The target is the small subunit of an assimilatory NAD(P)H nitrite reductase from Acidobacteriota, or possibly one domain of it. Its binding site spans strands, loops and a short helical stretch, mixing hydrophobic and charged side chains.

Target sequence: MSWIRITNAADFPLREGRAVTLGGEEIAIFNLGERFLAVSNRCPHRGGPLADGILSGDSVVCPLHAWKVCLTSGEVKRPPEQDACARTFPVKVVDGVVHVQWAAVQAEAA

Starting antibody Fv: VH: EVQLVESGGGLVQPGGSLRLSCAASGFTFSTSHMHWVRQAPGKGLEWVAVILVSSGTTAYADSVKGRFTISADTSKNTAYLQMNSLRAEDTAVYYCARPDPSAELALAYWGQGTLVTVSS VL: DIQMTQSPSSLSASVGDRVTITCRASQDIDDVLAWYQQKPGKAPKLLIYSADNLQSGVPSRFSGSGSGTDFTLTISSLQPEDFATYYCQQYFEVPYTFGQGTKVEIK

Predicted complex (target, then binder):
Amino acid sequence: MSWIRITNAADFPLREGRAVTLGGEEIAIFNLGERFLAVSNRCPHRGGPLADGILSGDSVVCPLHAWKVCLTSGEVKRPPEQDACARTFPVKVVDGVVHVQWAAVQAEAA
Amino acid sequence: EVQLVESGGGLVQPGGSLRLSCAASGFTFSTSHMHWVRQAPGKGLEWVAVILVSSGTTAYADSVKGRFTISADTSKNTAYLQMNSLRAEDTAVYYCARPDPSAELALAYWGQGTLVTVSS
Amino acid sequence: DIQMTQSPSSLSASVGDRVTITCRASQDIDDVLAWYQQKPGKAPKLLIYSADNLQSGVPSRFSGSGSGTDFTLTISSLQPEDFATYYCQQYFEVPYTFGQGTKVEIK
Repeated sequence: MSWIRITNAADFPLREGRAVTLGGEEIAIFNLGERFLAVSNRCPHRGGPLADGILSGDSVVCPLHAWKVCLTSGEVKRPPEQDACARTFPVKVVDGVVHVQWAAVQAEAA
Repeated sequence: EVQLVESGGGLVQPGGSLRLSCAASGFTFSTSHMHWVRQAPGKGLEWVAVILVSSGTTAYADSVKGRFTISADTSKNTAYLQMNSLRAEDTAVYYCARPDPSAELALAYWGQGTLVTVSS
Repeated sequence: DIQMTQSPSSLSASVGDRVTITCRASQDIDDVLAWYQQKPGKAPKLLIYSADNLQSGVPSRFSGSGSGTDFTLTISSLQPEDFATYYCQQYFEVPYTFGQGTKVEIK
């Protein structure tokens, strides 16, 4: 796992998401003000683009199907009692630049 | 503050085409969701389409799939509805609408609408 | 697609009456439902989102309830400006769908 430099923190509007692609994987990164959080850009429901979603507290509402996904844990808050989670990624800001901890996922063996 | 202004409505013959515009101001357009909702005279509301402006992702009602195309131009802060192969049942007032984050995905802002009449 | 069915299609009421309008979804939509008010010649106005949350600037006599498939809009004491058509709308999944509307008329 390595820290990947993304871009300046100033390029992320407050309480909005941006999608980035690392190794073919789309990651939604959100500026919450005092911290940044990152999840897979694919909603656990049907893959809706979470970076385009609407923030509600520390969660994002999927723009197509209104599932609410916690950005800290990846847990689906609405609807309740879902087994599926969004993958989360550590984020840090170093010298005003957003970094995401990511590693290429090995192709799944048959 | 937030304003949505539809234009481009008018009289068109069946099988014709028309492009509606929704000029937006008072909010960040490039990361917004823009919807079209229509209402036939004396009838209820029917959702037509959405575009997620940032990604360009779209979705359509079954009644218009293949005939209508929603798009957006961020340099003009304008959403469009290209309507082809128009039918009499497409006659309606067409509203553009958008959510406000405080109300999640519910359509908090609406334009005043533009009338499309499809008639011989 | 999710079908939204409103009841009644119309009603007559007097100022001061308690008015109840129902909306039924053809499948479970959790609480992902909005209510709109529309007056003749005007665009719809959002009243309630997420089934029971009052939109900013909407009078407190409006309230919503329900979850799953059955939802209710209540006006506790009808005012002259409340004579309008009311629509429910699911936004649980695309394509989004509206109920057919309920016209509230003066008695």

All structures and binding outcomes here are computed, not measured. Antibody residues are marked HC (heavy chain) or LC (light chain), unmarked residues are the target's, and numbering is sequential along each chain. Each variant is made from, and compared with, the reference: the best design so far.

Problem 1. Does LC aspartate 31 to tryptophan, with LC tyrosine 91 to aspartate, improve complementarity with the target?

Solution. No, predicted binding worsens greatly. Originally, LC Asp31 grazes Arg78 and LC Tyr91 grazes Ala66. The variant cannot be placed reliably, so any cost of losing an acid near Arg78 is conjecture.

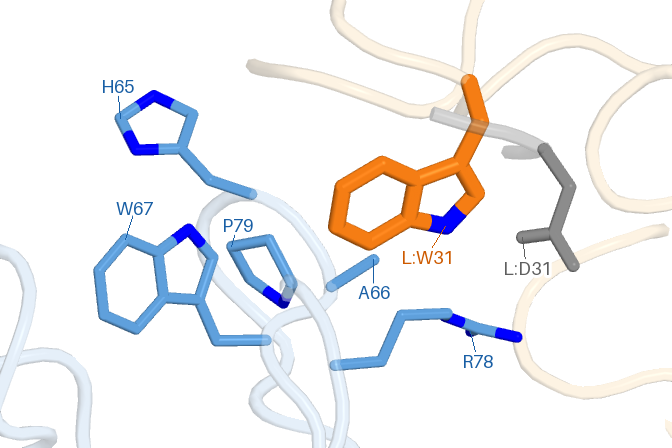
LC aspartate 31 to tryptophan near Ala66 and Arg78, with the old side chain gray, the new orange and target residues blue. These views use one predicted model apiece and draw its polar contacts as dashes; the text counts only contacts that most of the models share.

Problem 2. Is the variant with HC leucine 52 to aspartate and HC serine 54 to lysine predicted to bind better?

Solution. No, predicted far worse, with no dependable pose. HC Leu52 rests against Pro49, Asp52, Pro63 and Leu64, while HC Ser54 only brushes Asp52. An acid replacing the leucine plausibly sacrifices hydrophobic contact and repels Asp52.

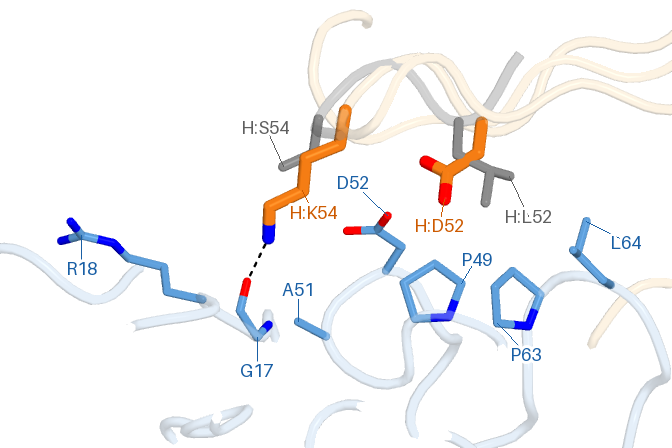
HC leucine 52 to aspartate and serine 54 to lysine, near Pro49 and Asp52.

Problem 3. Would LC phenylalanine 92 to leucine plus LC glutamate 93 to phenylalanine improve our hit?

Solution. No, a predicted setback. LC Leu92 settles against Ala66, where phenylalanine skimmed Leu64 through Trp67. However, LC Phe93 meets His65 more loosely than glutamate did, and LC Val32 loses its packing against Ala66, perhaps outweighing the gain.

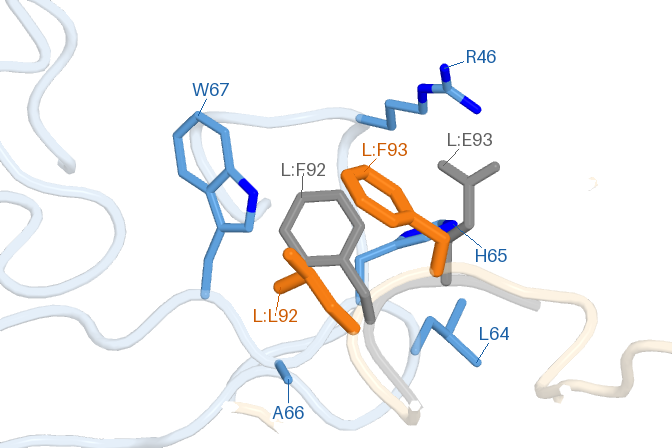
LC phenylalanine 92 to leucine and glutamate 93 to phenylalanine, near His65 and Ala66.

Problem 4. What is the predicted effect on binding of HC leucine 105 to valine with LC valine 94 to threonine?

Solution. Strongly negative, with no trustworthy modelled complex. HC Leu105 covers Ile54, Val61, Pro63 and Ala66, and LC Val94 hydrogen-bonds to Leu64, backbone to backbone. The shorter HC Val105 may underfill that hydrophobic patch.

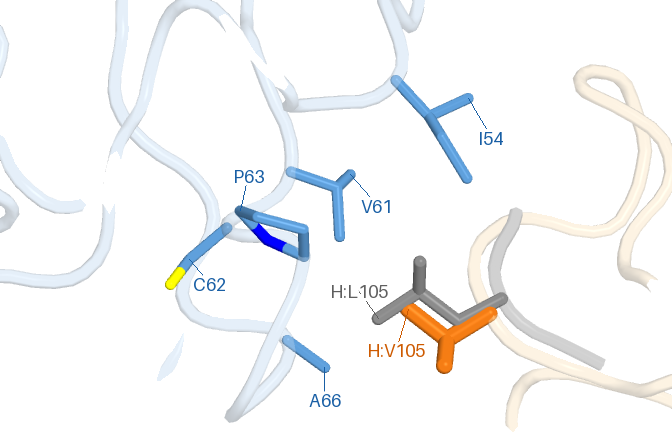
HC leucine 105 to valine, near Ile54 and Pro63.

Problem 5. Determine whether HC leucine 105 to proline with LC aspartate 31 to phenylalanine retains, exceeds or falls short of the reference's predicted binding.

Solution. It falls far short, and its placement is uncertain. Proline may distort the loop over the hydrophobic patch, while phenylalanine removes a charge near Arg78.

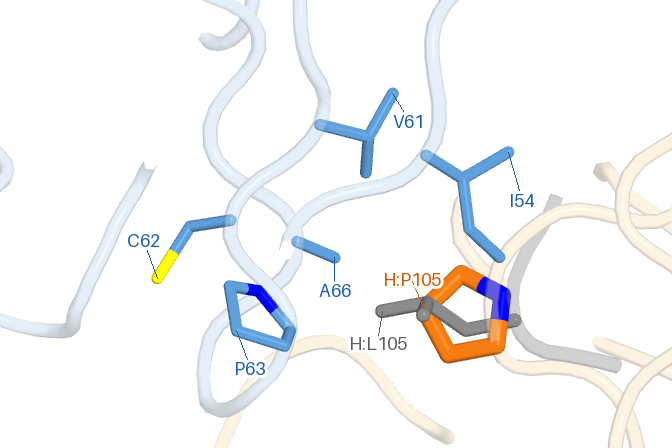
HC leucine 105 to proline, near Val61 and Pro63.

Problem 6. Does HC leucine 105 to valine, with LC phenylalanine 92 to tyrosine, improve the fit?

Solution. No, computed binding worsens. Valine only grazes the patch that leucine covered, and LC Tyr92 keeps faint contact with His65 and Trp67. Lost packing is a likely cause, though valine is not tested alone.

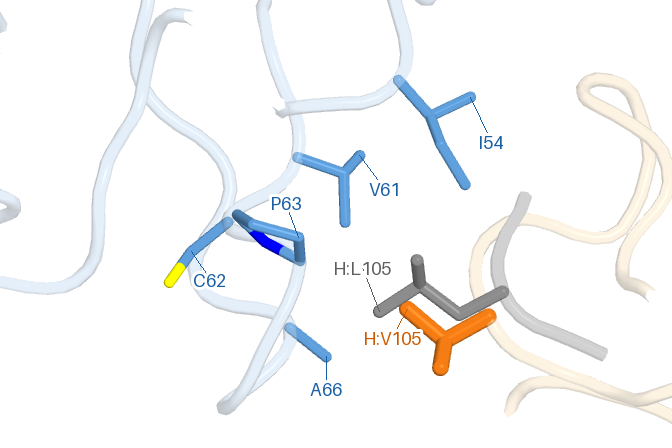
HC leucine 105 to valine, near Ile54, Val61 and Ala66.

Problem 7. Is the variant with HC leucine 105 to asparagine and LC aspartate 31 to glutamate predicted to be the better binder?

Solution. Yes, predicted better, and it becomes the reference. HC Asn105 trades hydrophobic packing for a hydrogen bond to the Cys62 backbone. LC Glu31, a methylene longer than aspartate, forms a salt bridge with Arg78. Either gain may offset the lost hydrogen bond from LC Tyr96 to the Pro63 backbone.

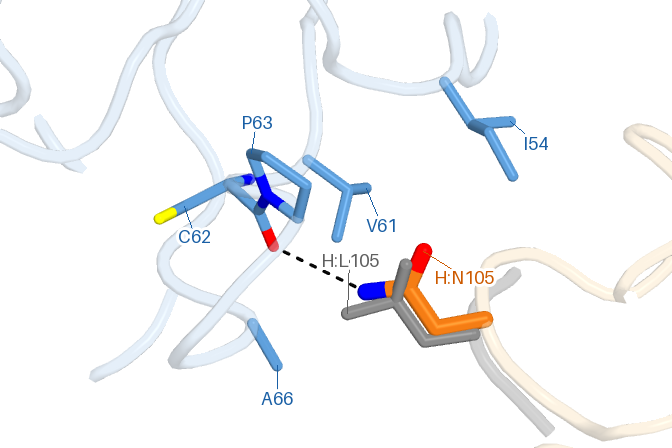
HC leucine 105 to asparagine, near Cys62 and Pro63.

Problem 8. Would HC glutamate 104 to isoleucine plus LC aspartate 30 to asparagine improve our hit?

Solution. No, a large predicted setback. Isoleucine still lies against Val61 but forfeits the salt bridges to Lys68 and Arg78, probably the main cost. LC Asn30 contacts Pro79 rather than Arg78. LC Tyr96 gains hydrogen bonds to the Pro63 and Leu64 backbones, while LC Val94 loses its bond to Leu64.

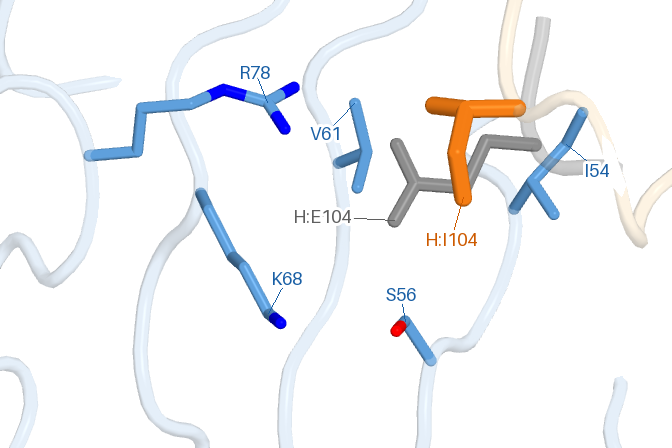
HC glutamate 104 to isoleucine, near Val61, Lys68 and Arg78.

Problem 9. How do HC proline 101 to serine and HC asparagine 105 to glycine affect predicted binding?

Solution. Very negatively, and no reliable pose emerges. HC Pro101 only skims Ile54 and Leu55, but may stiffen the loop. Glycine adds flexibility and removes the amide that bonds to Cys62.

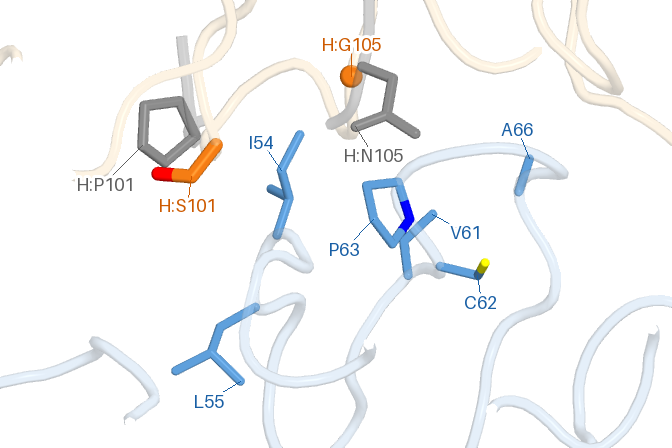
HC proline 101 to serine and asparagine 105 to glycine, near Ile54 and Cys62.

Problem 10. Determine whether HC serine 55 to asparagine retains, exceeds or falls short of the reference's modelled binding.

Solution. It falls far short. Both side chains hydrogen-bond to Asp52. HC Ser54 gains a bond to that aspartate, while HC Leu52 loses its packing there. Crowding is possible, but these shifts hardly explain so large a drop.

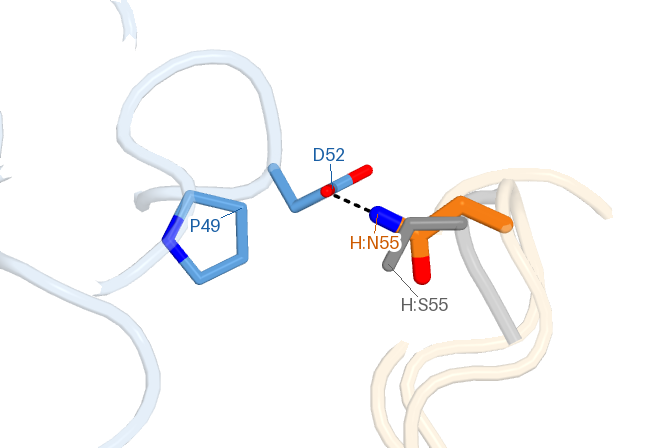
HC serine 55 to asparagine, near Pro49 and Asp52.

Problem 11. Does HC serine 54 to tyrosine improve complementarity at the interface?

Solution. Yes, predicted binding improves, and the mutation is kept. Serine scarcely reached Asp52, whereas tyrosine lies against Arg18, Ala51 and Asp52 and hydrogen-bonds to the Ala19 backbone. The backbones of HC Tyr54 and HC Ser55 also bond to Asp52. A broad ring with a polar tip appears to suit this partly polar surface.

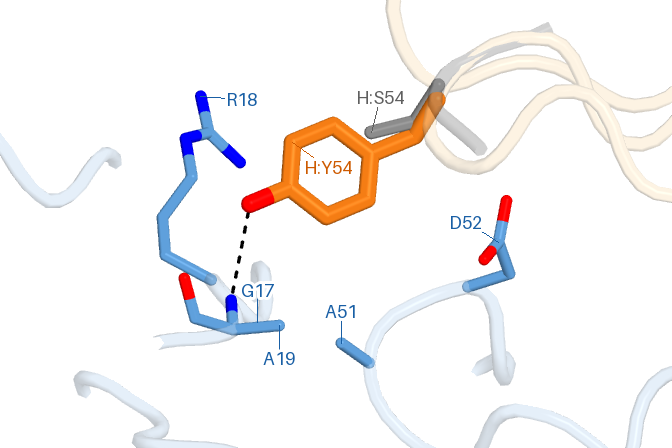
HC serine 54 to tyrosine, near Arg18, Ala19 and Asp52.

Problem 12. Is the variant with HC asparagine 105 to glutamate and LC aspartate 30 to glutamate expected to bind better?

Solution. No, predicted worse. HC Glu105 loses the Cys62 bond and merely brushes Ile54 and Pro63. LC Glu30 adds Pro79 to its Arg78 contact, while LC Phe92 and LC Tyr96 gain bonds to the Ala66 and Pro63 backbones, respectively. A charge beside the hydrophobic patch may cost more than these return.

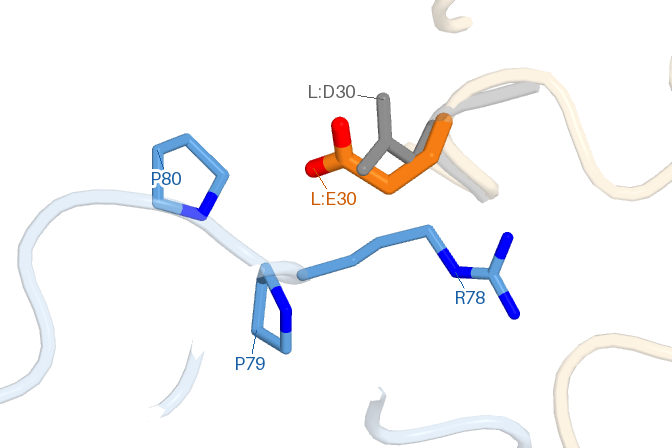
LC aspartate 30 to glutamate, near Arg78 and Pro79.

Problem 13. Would LC aspartate 30 to valine plus LC leucine 33 to phenylalanine improve our hit?

Solution. Yes, a predicted improvement, and both carry forward. Valine keeps contact with Arg78 and adds Pro79, whose ring suits a nonpolar neighbour. Neither residue at LC 33 steadily touches the target, so any contribution is presumably indirect. LC Phe92 also gains a backbone-to-backbone hydrogen bond with Ala66.

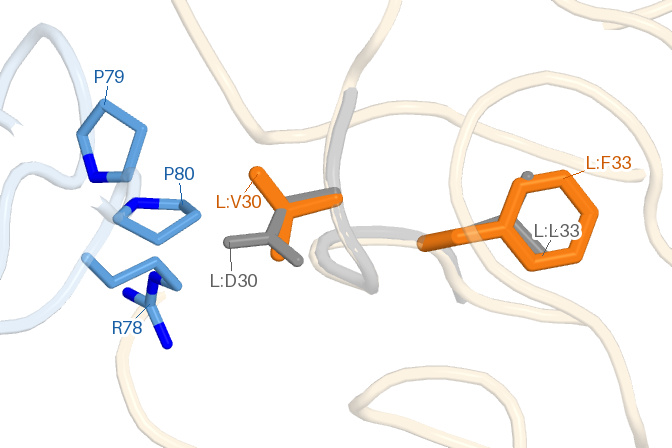
LC aspartate 30 to valine and leucine 33 to phenylalanine, with Arg78 and Pro79.

Problem 14. What is the computed effect on binding of HC asparagine 105 to glycine with LC tyrosine 96 to asparagine?

Solution. Strongly negative. Glycine gives up the Cys62 bond and only grazes Ile54, while LC Asn96 lacks tyrosine's light touch on Pro63. Packing also disappears between HC Leu52 and Pro49, HC Glu104 and Val61, and LC Val94 and Leu64, suggesting widespread loosening.

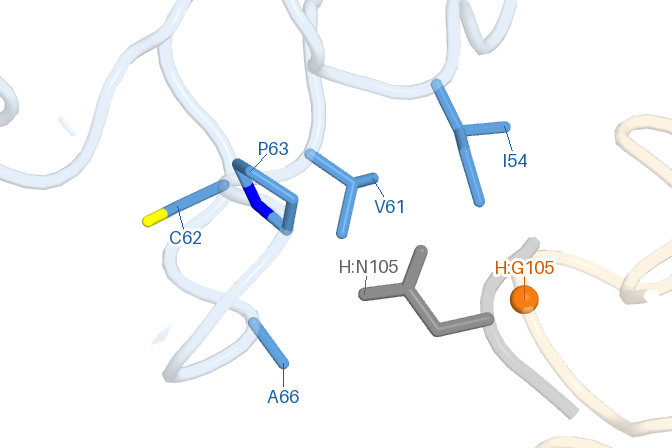
HC asparagine 105 to glycine, near Ile54 and Cys62.

Problem 15. Determine whether HC threonine 31 to glutamate with HC proline 99 to valine retains, exceeds or falls short of the reference's predicted binding.

Solution. It falls short. HC Glu31 gains a salt bridge to Arg18 but replaces threonine's hydrogen bond to Glu16 with closely apposed negative charges. HC Val99 meets Ile54 more loosely than proline did. HC Tyr54 trades its Ala19 and Ala51 contacts for a bond to Arg18, and HC Leu52 leaves Pro49. Repulsion and lost packing may outweigh the gains, which include HC Asn105 against Pro63 and an LC Glu93 salt bridge to Arg46.

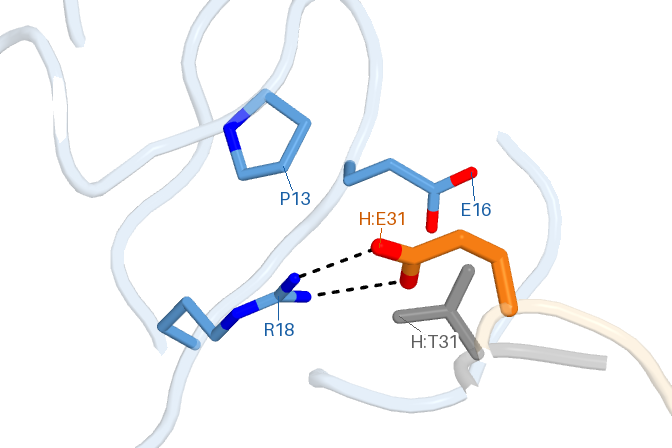
HC threonine 31 to glutamate, near Glu16 and Arg18.

Problem 16. Does HC histidine 33 to lysine, with LC valine 94 to alanine, improve complementarity?

Solution. No, predicted binding worsens sharply, and the pose is unresolved. HC His33 hydrogen-bonds to the Asp52 backbone and sits against Ile54 and Pro63, roles a flexible lysine may not combine. Alanine could keep the backbone bond to Leu64 but offers it less packing surface.

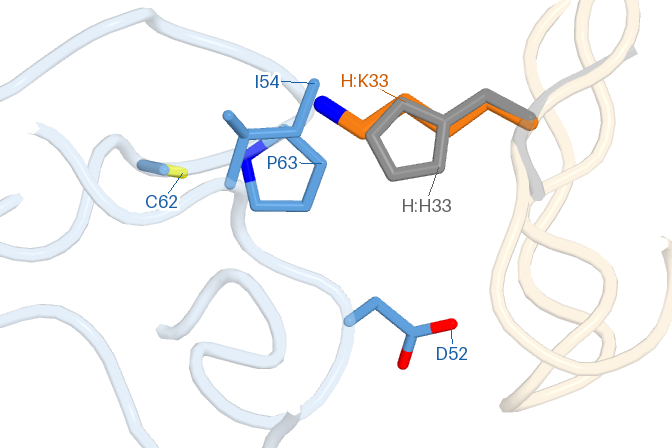
HC histidine 33 to lysine, overlaid on the reference's pose, near Asp52, Ile54 and Pro63.

Problem 17. Is the LC glutamate 93 to lysine variant predicted to be the better binder?

Solution. No, predicted worse. Both side chains rest against His65, so the contacts do not explain the result. Lysine may be unwelcome near the positively charged Arg46.

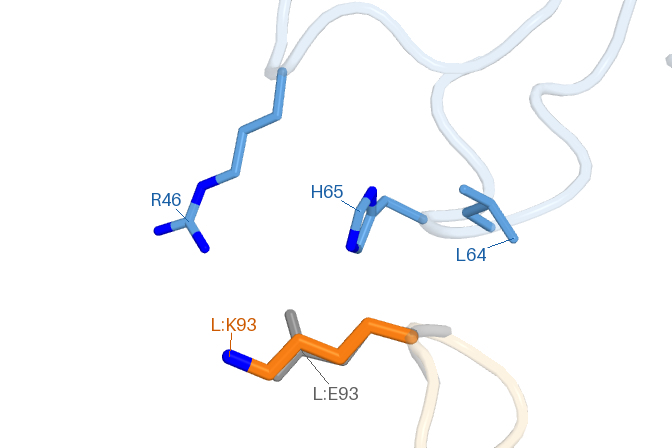
LC glutamate 93 to lysine, near Arg46 and His65.

Problem 18. Would HC asparagine 105 to serine plus LC valine 32 to threonine improve our hit?

Solution. No, a predicted setback. Serine, perhaps too short, loses the Cys62 bond and skims Ile54 and Pro63. The more polar LC Thr32 keeps Arg78 but loses Ala66. Although LC Tyr96 regains its bond to Pro63, HC Pro99 loses its packing against Ile54, and HC Glu104 loses its Ser56 hydrogen bond and Lys68 salt bridge.

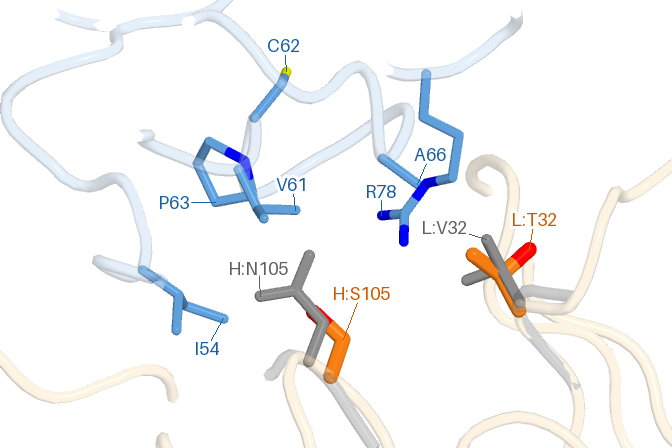
HC asparagine 105 to serine and LC valine 32 to threonine, near Cys62, Ala66 and Arg78.

The best design is the variant from Problem 13: VH: EVQLVESGGGLVQPGGSLRLSCAASGFTFSTSHMHWVRQAPGKGLEWVAVILVYSGTTAYADSVKGRFTISADTSKNTAYLQMNSLRAEDTAVYYCARPDPSAENALAYWGQGTLVTVSS VL: DIQMTQSPSSLSASVGDRVTITCRASQDIVEVFAWYQQKPGKAPKLLIYSADNLQSGVPSRFSGSGSGTDFTLTISSLQPEDFATYYCQQYFEVPYTFGQGTKVEIK

It carries HC Tyr54, HC Asn105, LC Val30, LC Glu31 and LC Phe33, and is predicted to bind far better than the start.

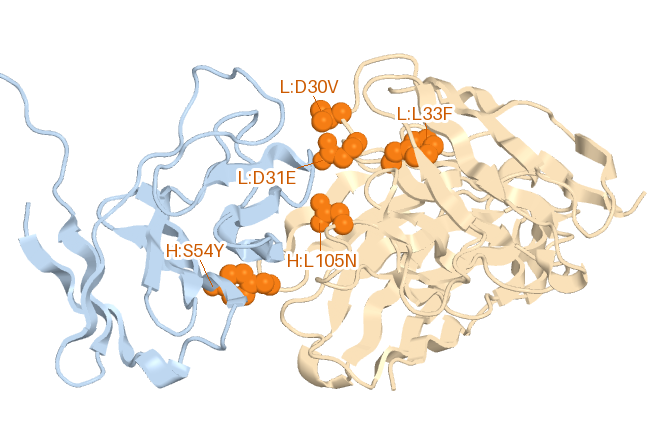
The final complex, with the target pale blue, the antibody pale orange and changed side chains as orange spheres.

The predictions favor acids facing the target's basic residues: HC Glu104 at Lys68 and Arg78, and LC Glu31 at Arg78, flanked by nonpolar LC Val30 and LC Val32. Around Asp52, they favor the HC His33 ring, hydrophobic HC Leu52, small HC Ser55 and aromatic HC Tyr54, the only gain traced to a single mutation. They also favor hydrogen bonds to the target's backbone, from the HC Asn105 amide to Cys62 and from the LC Phe92 and LC Val94 backbones to Ala66 and Leu64.

The predictions most directly disfavor asparagine at HC 55 and lysine at LC 93. Paired mutations also suggest avoiding acids at HC 31 and HC 52, aromatics at LC 31, loss of charge at HC 104, and glycine, serine, valine, proline or glutamate at HC 105.